# Reading a nanobody interface, mutant by mutant

The starting design is a nanobody (VHH) modelled against a 3D domain-containing protein from Sporolactobacillus, on a surface made mostly of loops. All structures and binding effects described here are computed, and none has been measured.

Target sequence: MKKAILSLAAVMFLLSGFSNNVASARSSYIKLSVQATAYCELGLTATGFDLSKNPDAKVIAVDPRVIPLGSRVYIPGYGTAVARDTGGRVKGHIIDLHVRSYAQAIKWGRKRVNIIVYRN

Starting nanobody: QLQLVESGGGLVQAGGSLRLSCTASGFTGNMGWFRQGPGKEREFVASITGIGGTTYYADSVKGRFTISRDNAKNTLYLQMNSLKSEDTAVYYCATFGYRSPPRPLPGDVAYWGKGTRVTVSS

Predicted starting complex, target first:
């Protein structure tokens, strides 16, 4: 398949003068079923985000091969988060939600949730 | 969005030396080097922590390789001495976070460079 005019713009149609807005209007999201746990430890994440300075940030740890870092992700019961972290036990269809305290992490527990991963 | 740019790879004779560099603009967290030889999985080589500058090495490179960083230049280095044919690989710069062990696995890595090839000839 050739991208004669494209970049993202020719995605849809090949009219000359496609606006960049038309190309960037490509909807990109996926739905995933994942196991979600929670963690409360603070520190400097693998992407350089500082949870010690931003303990209330909605950050999740992900497997980058499944959910790209930087993705906005909606998680039922938690809210919308950004994938800014990784972890050795966070592989495949597993995510780990950052929460403020150990009590909150225990309250969340471990459960399967259907998430929405937004892409650029 | 962090970009890692490696350089310094090339062809070198066994017993020789080579210095790899990786620029990582503005990143002060943990960094490391991995390598992937022909037909092998990507493996840990060396790491350096952001805080404290503590270094860790794979047993196969201890005493021959030295990892260092220059935060003013946003640059990670790998000095490779006494090179062996077994060191032939693509070398990757990597970042990892506080949740990872100091010798991280590939799955712990957040950002990878595109790699630089090192070939050690006998």
């Amino acid at each position: 398949m050739k991208k004669a005019i494209l970049s993202l713009a020719a995605v849809m149609f090949l009219l000359s003068g496609f606006s960049n807005n038309v190309a960037s209007a490509r909807s990109s999201y996926i739905k995933l079923s994942v196991q979600a746990t929670a963690y409360c430890e603070l520190g400097l994440t693998a992407t350089g985000f500082d949870l010690s300075k931003n303990p209330d940030a909605k950050v999740i740890a992900v497997d980058p091969r499944v959910i790209p870092l930087g993705s906005r992700v909606y998680i039922p019961g938690y809210g919308t988060a950004v994938a800014r972290d990784t972890g050795g036990r966070v592989k495949g269809h597993i995510i780990d939600l950052h929460v403020r305290s150990y009590a909150q992490a225990i309250k969340w527990g471990r459960k399967r949730v259907n998430i929405i991963v937004y892409r650029n | 969005q962090l970009q890692l740019v490696e350089s310094g790879g090339g062809l070198v004779q066994a017993g020789g030396s080579l210095r790899l560099s990786c620029t990582a603009s503005g990143f002060t967290g943990n960094m490391g080097w991995f390598r992937q030889g022909p037909g092998k999985e990507r493996e840990f080589v060396a790491s350096i922590t952001g805080i404290g500058g503590t270094t860790y090495y794979a047993d196969s490179v201890k005493g021959r390789f030295t990892i260092s960083r220059d935060n003013a230049k946003n640059t990670l280095y790998l000095q490779m001495n006494s090179l062996k044919s077994e060191d032939t690989a693509v070398y990757y710069c990597a970042t990892f976070g506080y949740r990872s062990p100091p010798r991280p696995l590939p799955g712990d890595v957040a950002y990878w460079g595109k790699g630089t090839r090192v070939t050690v000839s006998s």

Numbering runs sequentially along each chain, without an antibody scheme. Most contacts come from the binder's third binding loop, CDR3. Its Y98 lies along target residues E41 to T45, while its R99 rests on target Y39 and forms a salt bridge with target D96. Binder D108 hydrogen-bonds to target T86 and G88. Binder T95, A110 and Y111, together with F27 from CDR1, meet the target stretch from A46 to G48.

Every mutation is in the binder. Each mutant is built on the baseline, the best design so far, and compared with it.

## 1. F27Y

F27 rests against target G48, and this mutation adds a hydroxyl to its ring. The mutant is predicted to bind better and becomes the baseline. Y27 reaches target T47 as well as G48, so broader coverage of this loop may explain the gain.

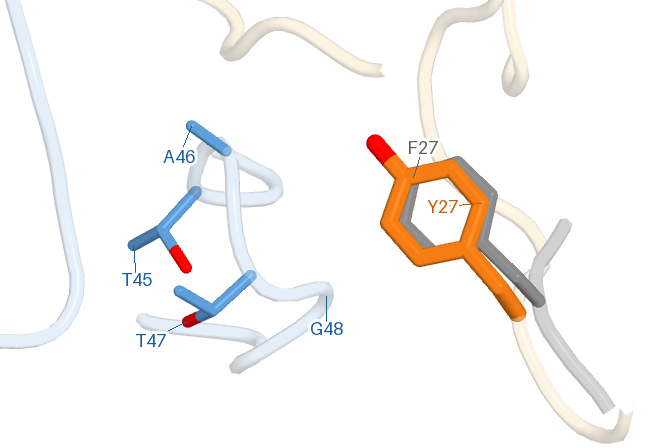
F27Y near target T47 and G48, with the old side chain gray, the new one orange and target residues blue. Here and below, any dashes link polar atoms that lie close in one sampled model; only those that persist from model to model count as bonds in the text.

## 2. Y98R

Y98 hydrogen-bonds to the backbone of target E41 and L44 and lies against E41 to T45 and L51. Arginine here is predicted to weaken binding greatly, so the baseline stays. The mutant cannot be placed reliably on the target. A long, charged side chain may be a poor match for this leucine-rich surface.

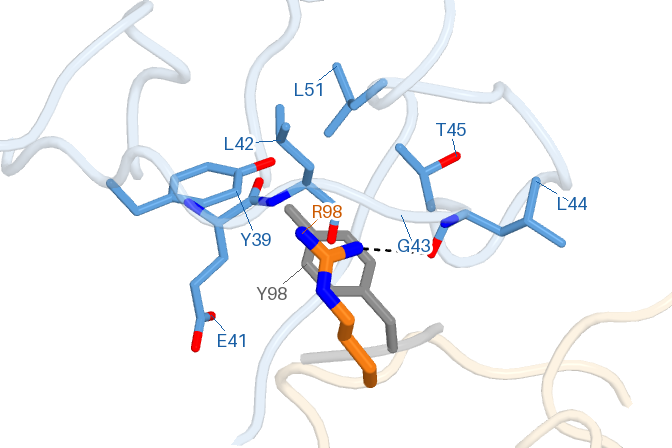
Y98R beside target Y39, E41 to T45, and L51.

## 3. L105S

L105, in CDR3, has no lasting contact with the target. Replacing it with a small, polar serine is predicted to strengthen binding greatly, and the mutation is carried forward. S105 makes no lasting contact either, but binder R99 now touches target A61, and binder D108 touches target G87. The effect is probably indirect, perhaps through how CDR3 settles.

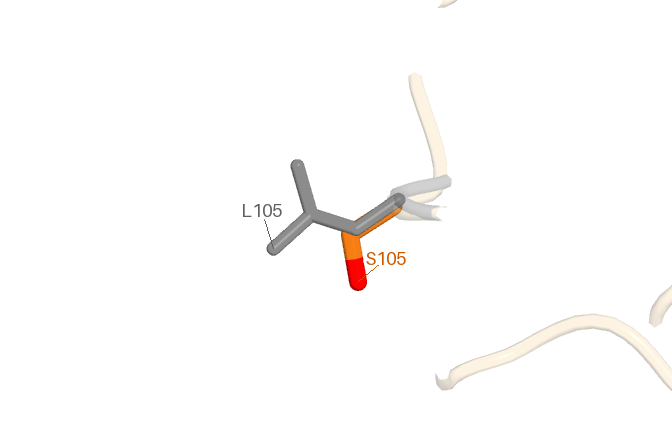
L105S, with no target residue close enough to be drawn.

## 4. Y27F/P101G

Y27, against target T47 and G48, returns to phenylalanine, while P101, a CDR3 residue without a steady partner, becomes glycine. The pair is predicted to be advantageous, and both enter the baseline. F27 keeps both contacts, so they do not require the hydroxyl, and G101 gains none. Glycine may relax the loop, but neither mutation can be credited alone.

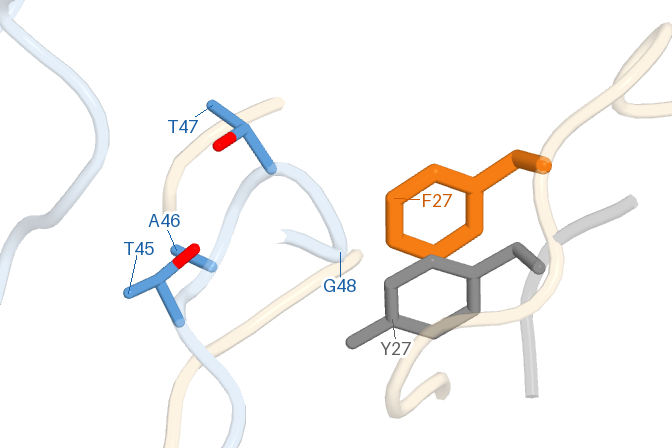
Y27F beside target T45 to G48.

## 5. T95Y/Y111D

At opposite ends of CDR3, T95 grazes target A46 and Y111 lies against target T47 and L69. The double mutant is predicted to bind far worse and is set aside. No dependable binding arrangement emerges. Crowding at 95 or trading a ring for a charge at 111 could each be responsible.

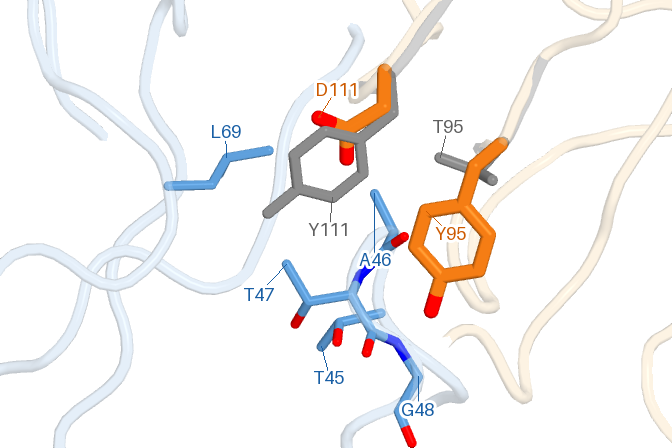
T95Y/Y111D laid onto the baseline's pose, near target T45 to G48 and L69.

## 6. Y98L/R99W

Y98 lines the target loop around L44. Its neighbor R99 pairs with target D96, hydrogen-bonds to the T86 backbone, and touches Y39, A61 and D85. Changing both is predicted to be severely damaging, and the baseline stands. The modelled placement is too uncertain to give contacts. Tryptophan cannot form the salt bridge, a plausible cost, although the leucine may also contribute.

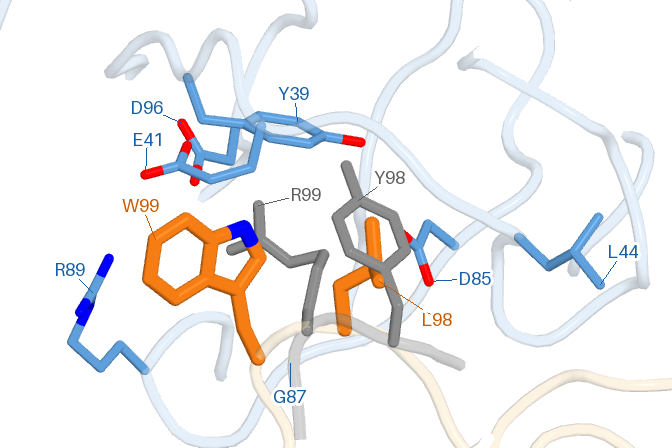
Y98L/R99W with target residues including Y39, L44, D85 and D96.

## 7. Y98V

A short, branched valine replaces the ring lying along target E41 to T45. Predicted binding is far weaker, so tyrosine stays. V98 keeps only the backbone hydrogen bond with target L44, and binder R99 loses its contacts with target A61, D85 and T86. Branching close to the backbone may shift this segment and disturb the neighboring arginine.

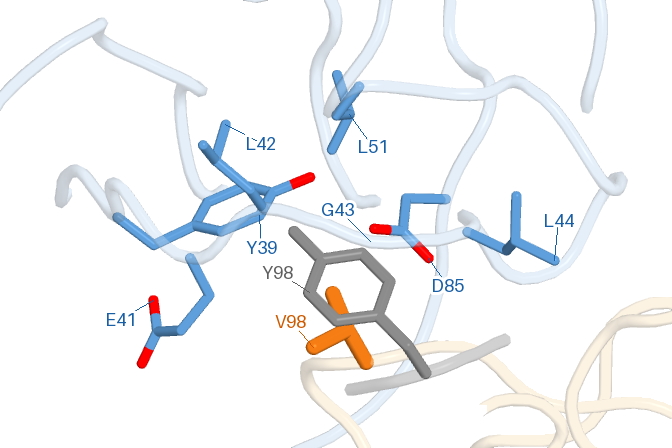
Y98V near target Y39, E41 to L44, L51 and D85.

## 8. F27L/G50M

F27 covers target T47 and G48, while G50, in CDR2, just brushes target L44. This mutant is predicted to bind worse and is dropped. M50 now presses against L44, and binder G29 gains a backbone hydrogen bond with target A46. However, L27 reaches only G48, and binder A110 loses A46. The losses appear to outweigh the gains, though each mutation's share is unknown.

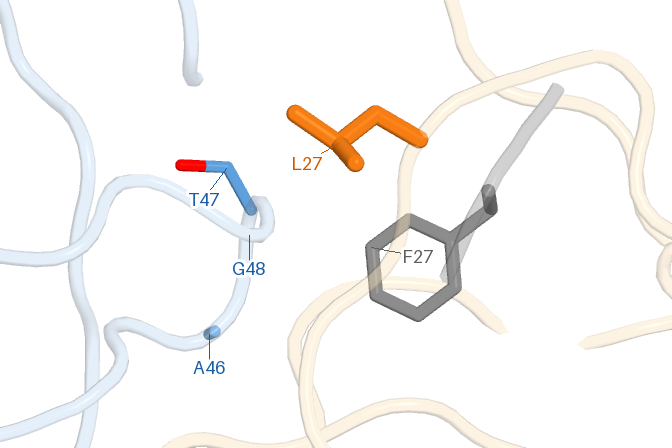
F27L beside target A46, T47 and G48.

## 9. G29H/Y98F

G29, in CDR1, lightly touches target L44 and G48. Y98, which hydrogen-bonds to the target E41 backbone, gives up its hydroxyl. Together the mutations are predicted to weaken binding greatly, and neither is kept.

H29 hydrogen-bonds to the target T47 backbone and contacts T47 and G48, while binder F27 loses T47 and binder Y111 loses target L69. F98 retains most of its packing but lacks the E41 bond and the T45 contact. Histidine may displace nearby rings, but its effect cannot be separated from that of the missing hydroxyl.

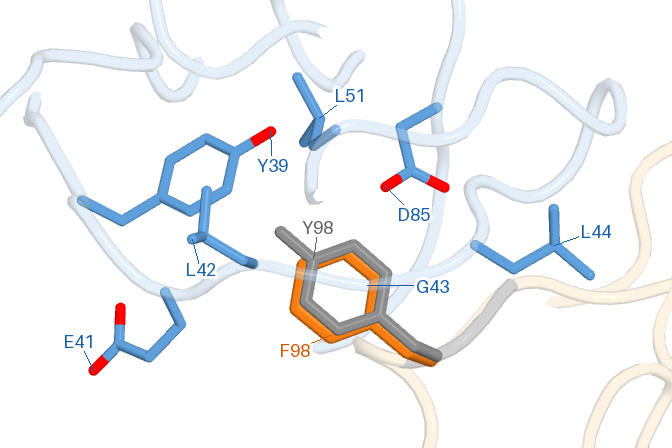
Y98F near target Y39, E41 to L44, L51 and D85.

## 10. R103P/G107P

Within CDR3, R103 has no consistent target contact and G107 skims target K91. Proline at both positions is predicted to be highly damaging, leaving the baseline unchanged. P103 finds no partner and P107 gains a backbone hydrogen bond to K91, but binder R99 loses target A61 and D85. The prolines may restrict the loop to a less suitable shape.

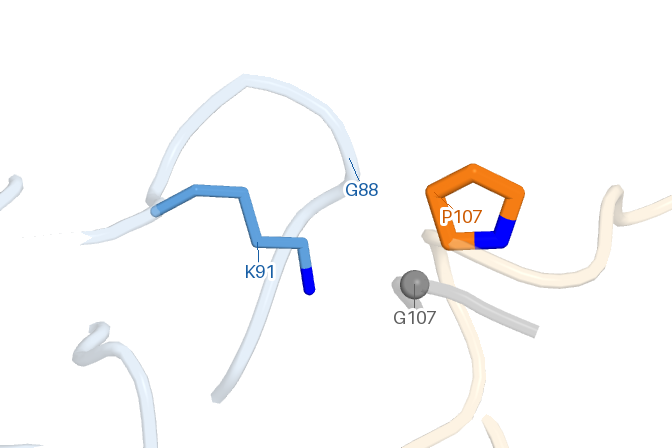
G107P beside target G88 and K91.

## 11. Y98N

A small, neutral amide replaces the ring that spans target E41 to T45 and L51. The mutation is predicted to be tolerated, with binding about the same, and the baseline keeps tyrosine. N98 touches target G43 and retains the backbone bond with L44, but loses the E41 bond and the remaining packing. The contacts do not explain why this costs so little.

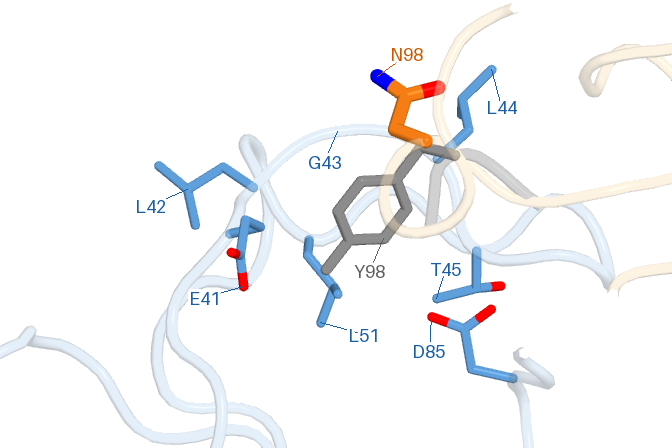
Y98N near target E41 to T45, L51 and D85.

## 12. F27Y/F96T

F27 sits on target T47 and G48, and binder F96, in CDR3, has only marginal contact with target T45 and A46. The mutant is predicted to bind far worse and is discarded. Its position on the target is uncertain. Because tyrosine at 27 is favorable in mutant 1, suspicion falls on F96T, which may remove internal support for CDR3, but this pair does not isolate it.

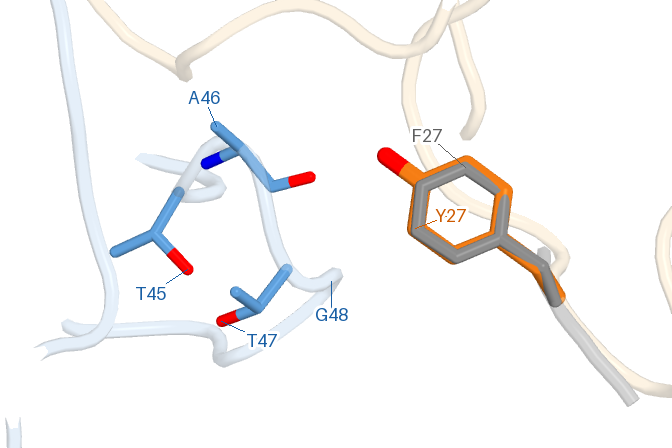
F27Y laid onto the baseline's pose, near target T45 to G48.

## 13. Y98R

Arginine again replaces the tyrosine along target E41 to T45, now in a baseline carrying F27, G101 and S105. It is again predicted to weaken binding greatly and is not kept. R98 holds only the backbone bond with target L44, and binder I51 loses its contact with that leucine. A similar result in two backgrounds suggests that arginine itself suits this site poorly.

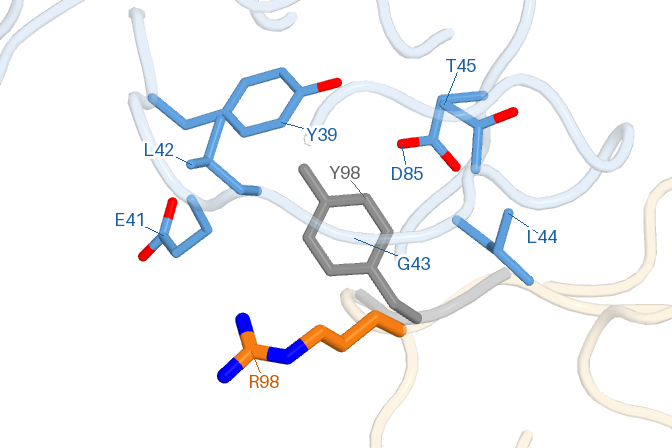
Y98R near target Y39, E41 to T45, and D85.

## 14. Y98G

Glycine removes the whole side chain that lies against target E41 to T45 and L51. This mutant is predicted to bind far worse, so the baseline holds. Only the backbone bond with target L44 survives. Since asparagine is tolerated with little packing, glycine's added flexibility may matter more than the lost surface.

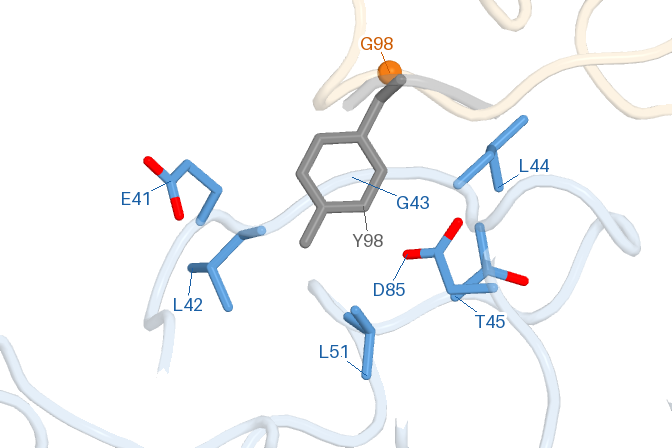
Y98G near target E41 to T45, L51 and D85.

## 15. Y111P

Y111, at the end of CDR3, leans on target T47 and L69. Proline is predicted to be severely damaging and is not adopted. No trustworthy arrangement of the complex results. Proline removes both the aromatic ring and the backbone NH, so the cause could be lost packing, a distorted loop base, or both.

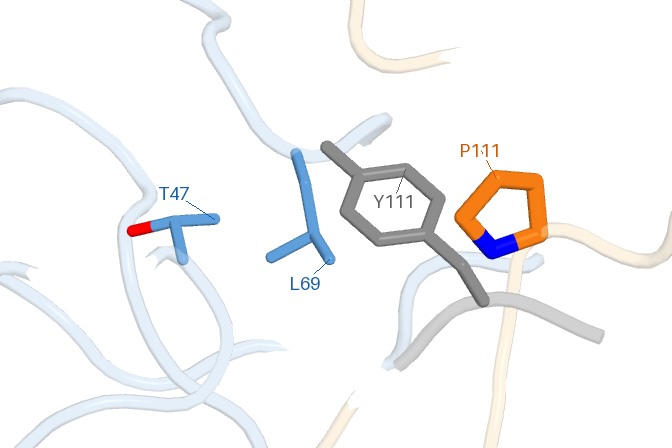
Y111P beside target T47 and L69.

## The final design and what the target wants

The best design is mutant 4, which differs from the start by P101G/L105S, since position 27 has returned to phenylalanine. It is predicted to bind far better than the start, and its interface is modelled with confidence.

Final nanobody: QLQLVESGGGLVQAGGSLRLSCTASGFTGNMGWFRQGPGKEREFVASITGIGGTTYYADSVKGRFTISRDNAKNTLYLQMNSLKSEDTAVYYCATFGYRSGPRPSPGDVAYWGKGTRVTVSS

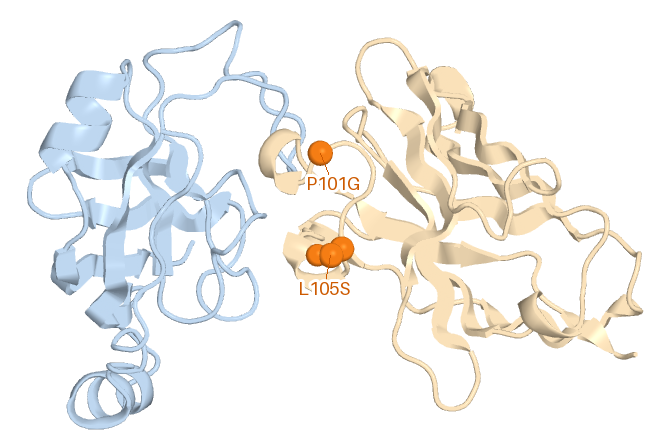
The whole final complex, with the target pale blue, the binder pale orange and the side chains that differ from the start as orange spheres.

The predictions favor an interface carried by CDR3. At binder position 98 they favor tyrosine along target E41 to T45, with asparagine tolerated, which suggests a neutral side chain with a polar group. Arginine, valine and glycine are best avoided there, and the backbone bond to target L44 is not enough alone. Binder R99 supplies a positive charge opposite target D96, and binder D108 supplies hydrogen bonds to target T86 and G88, although neither is tested individually.

Around this center, the predictions favor keeping aromatic rings at binder 27 and 111 against target T47, while nonpolar binder I51 and A110 cover target L44 and A46. They also favor serine at 105 and, less certainly, glycine at 101, both apparently acting through the loop. They disfavor proline at 111, paired prolines at 103 and 107, and the tested combinations that alter binder T95 or F96.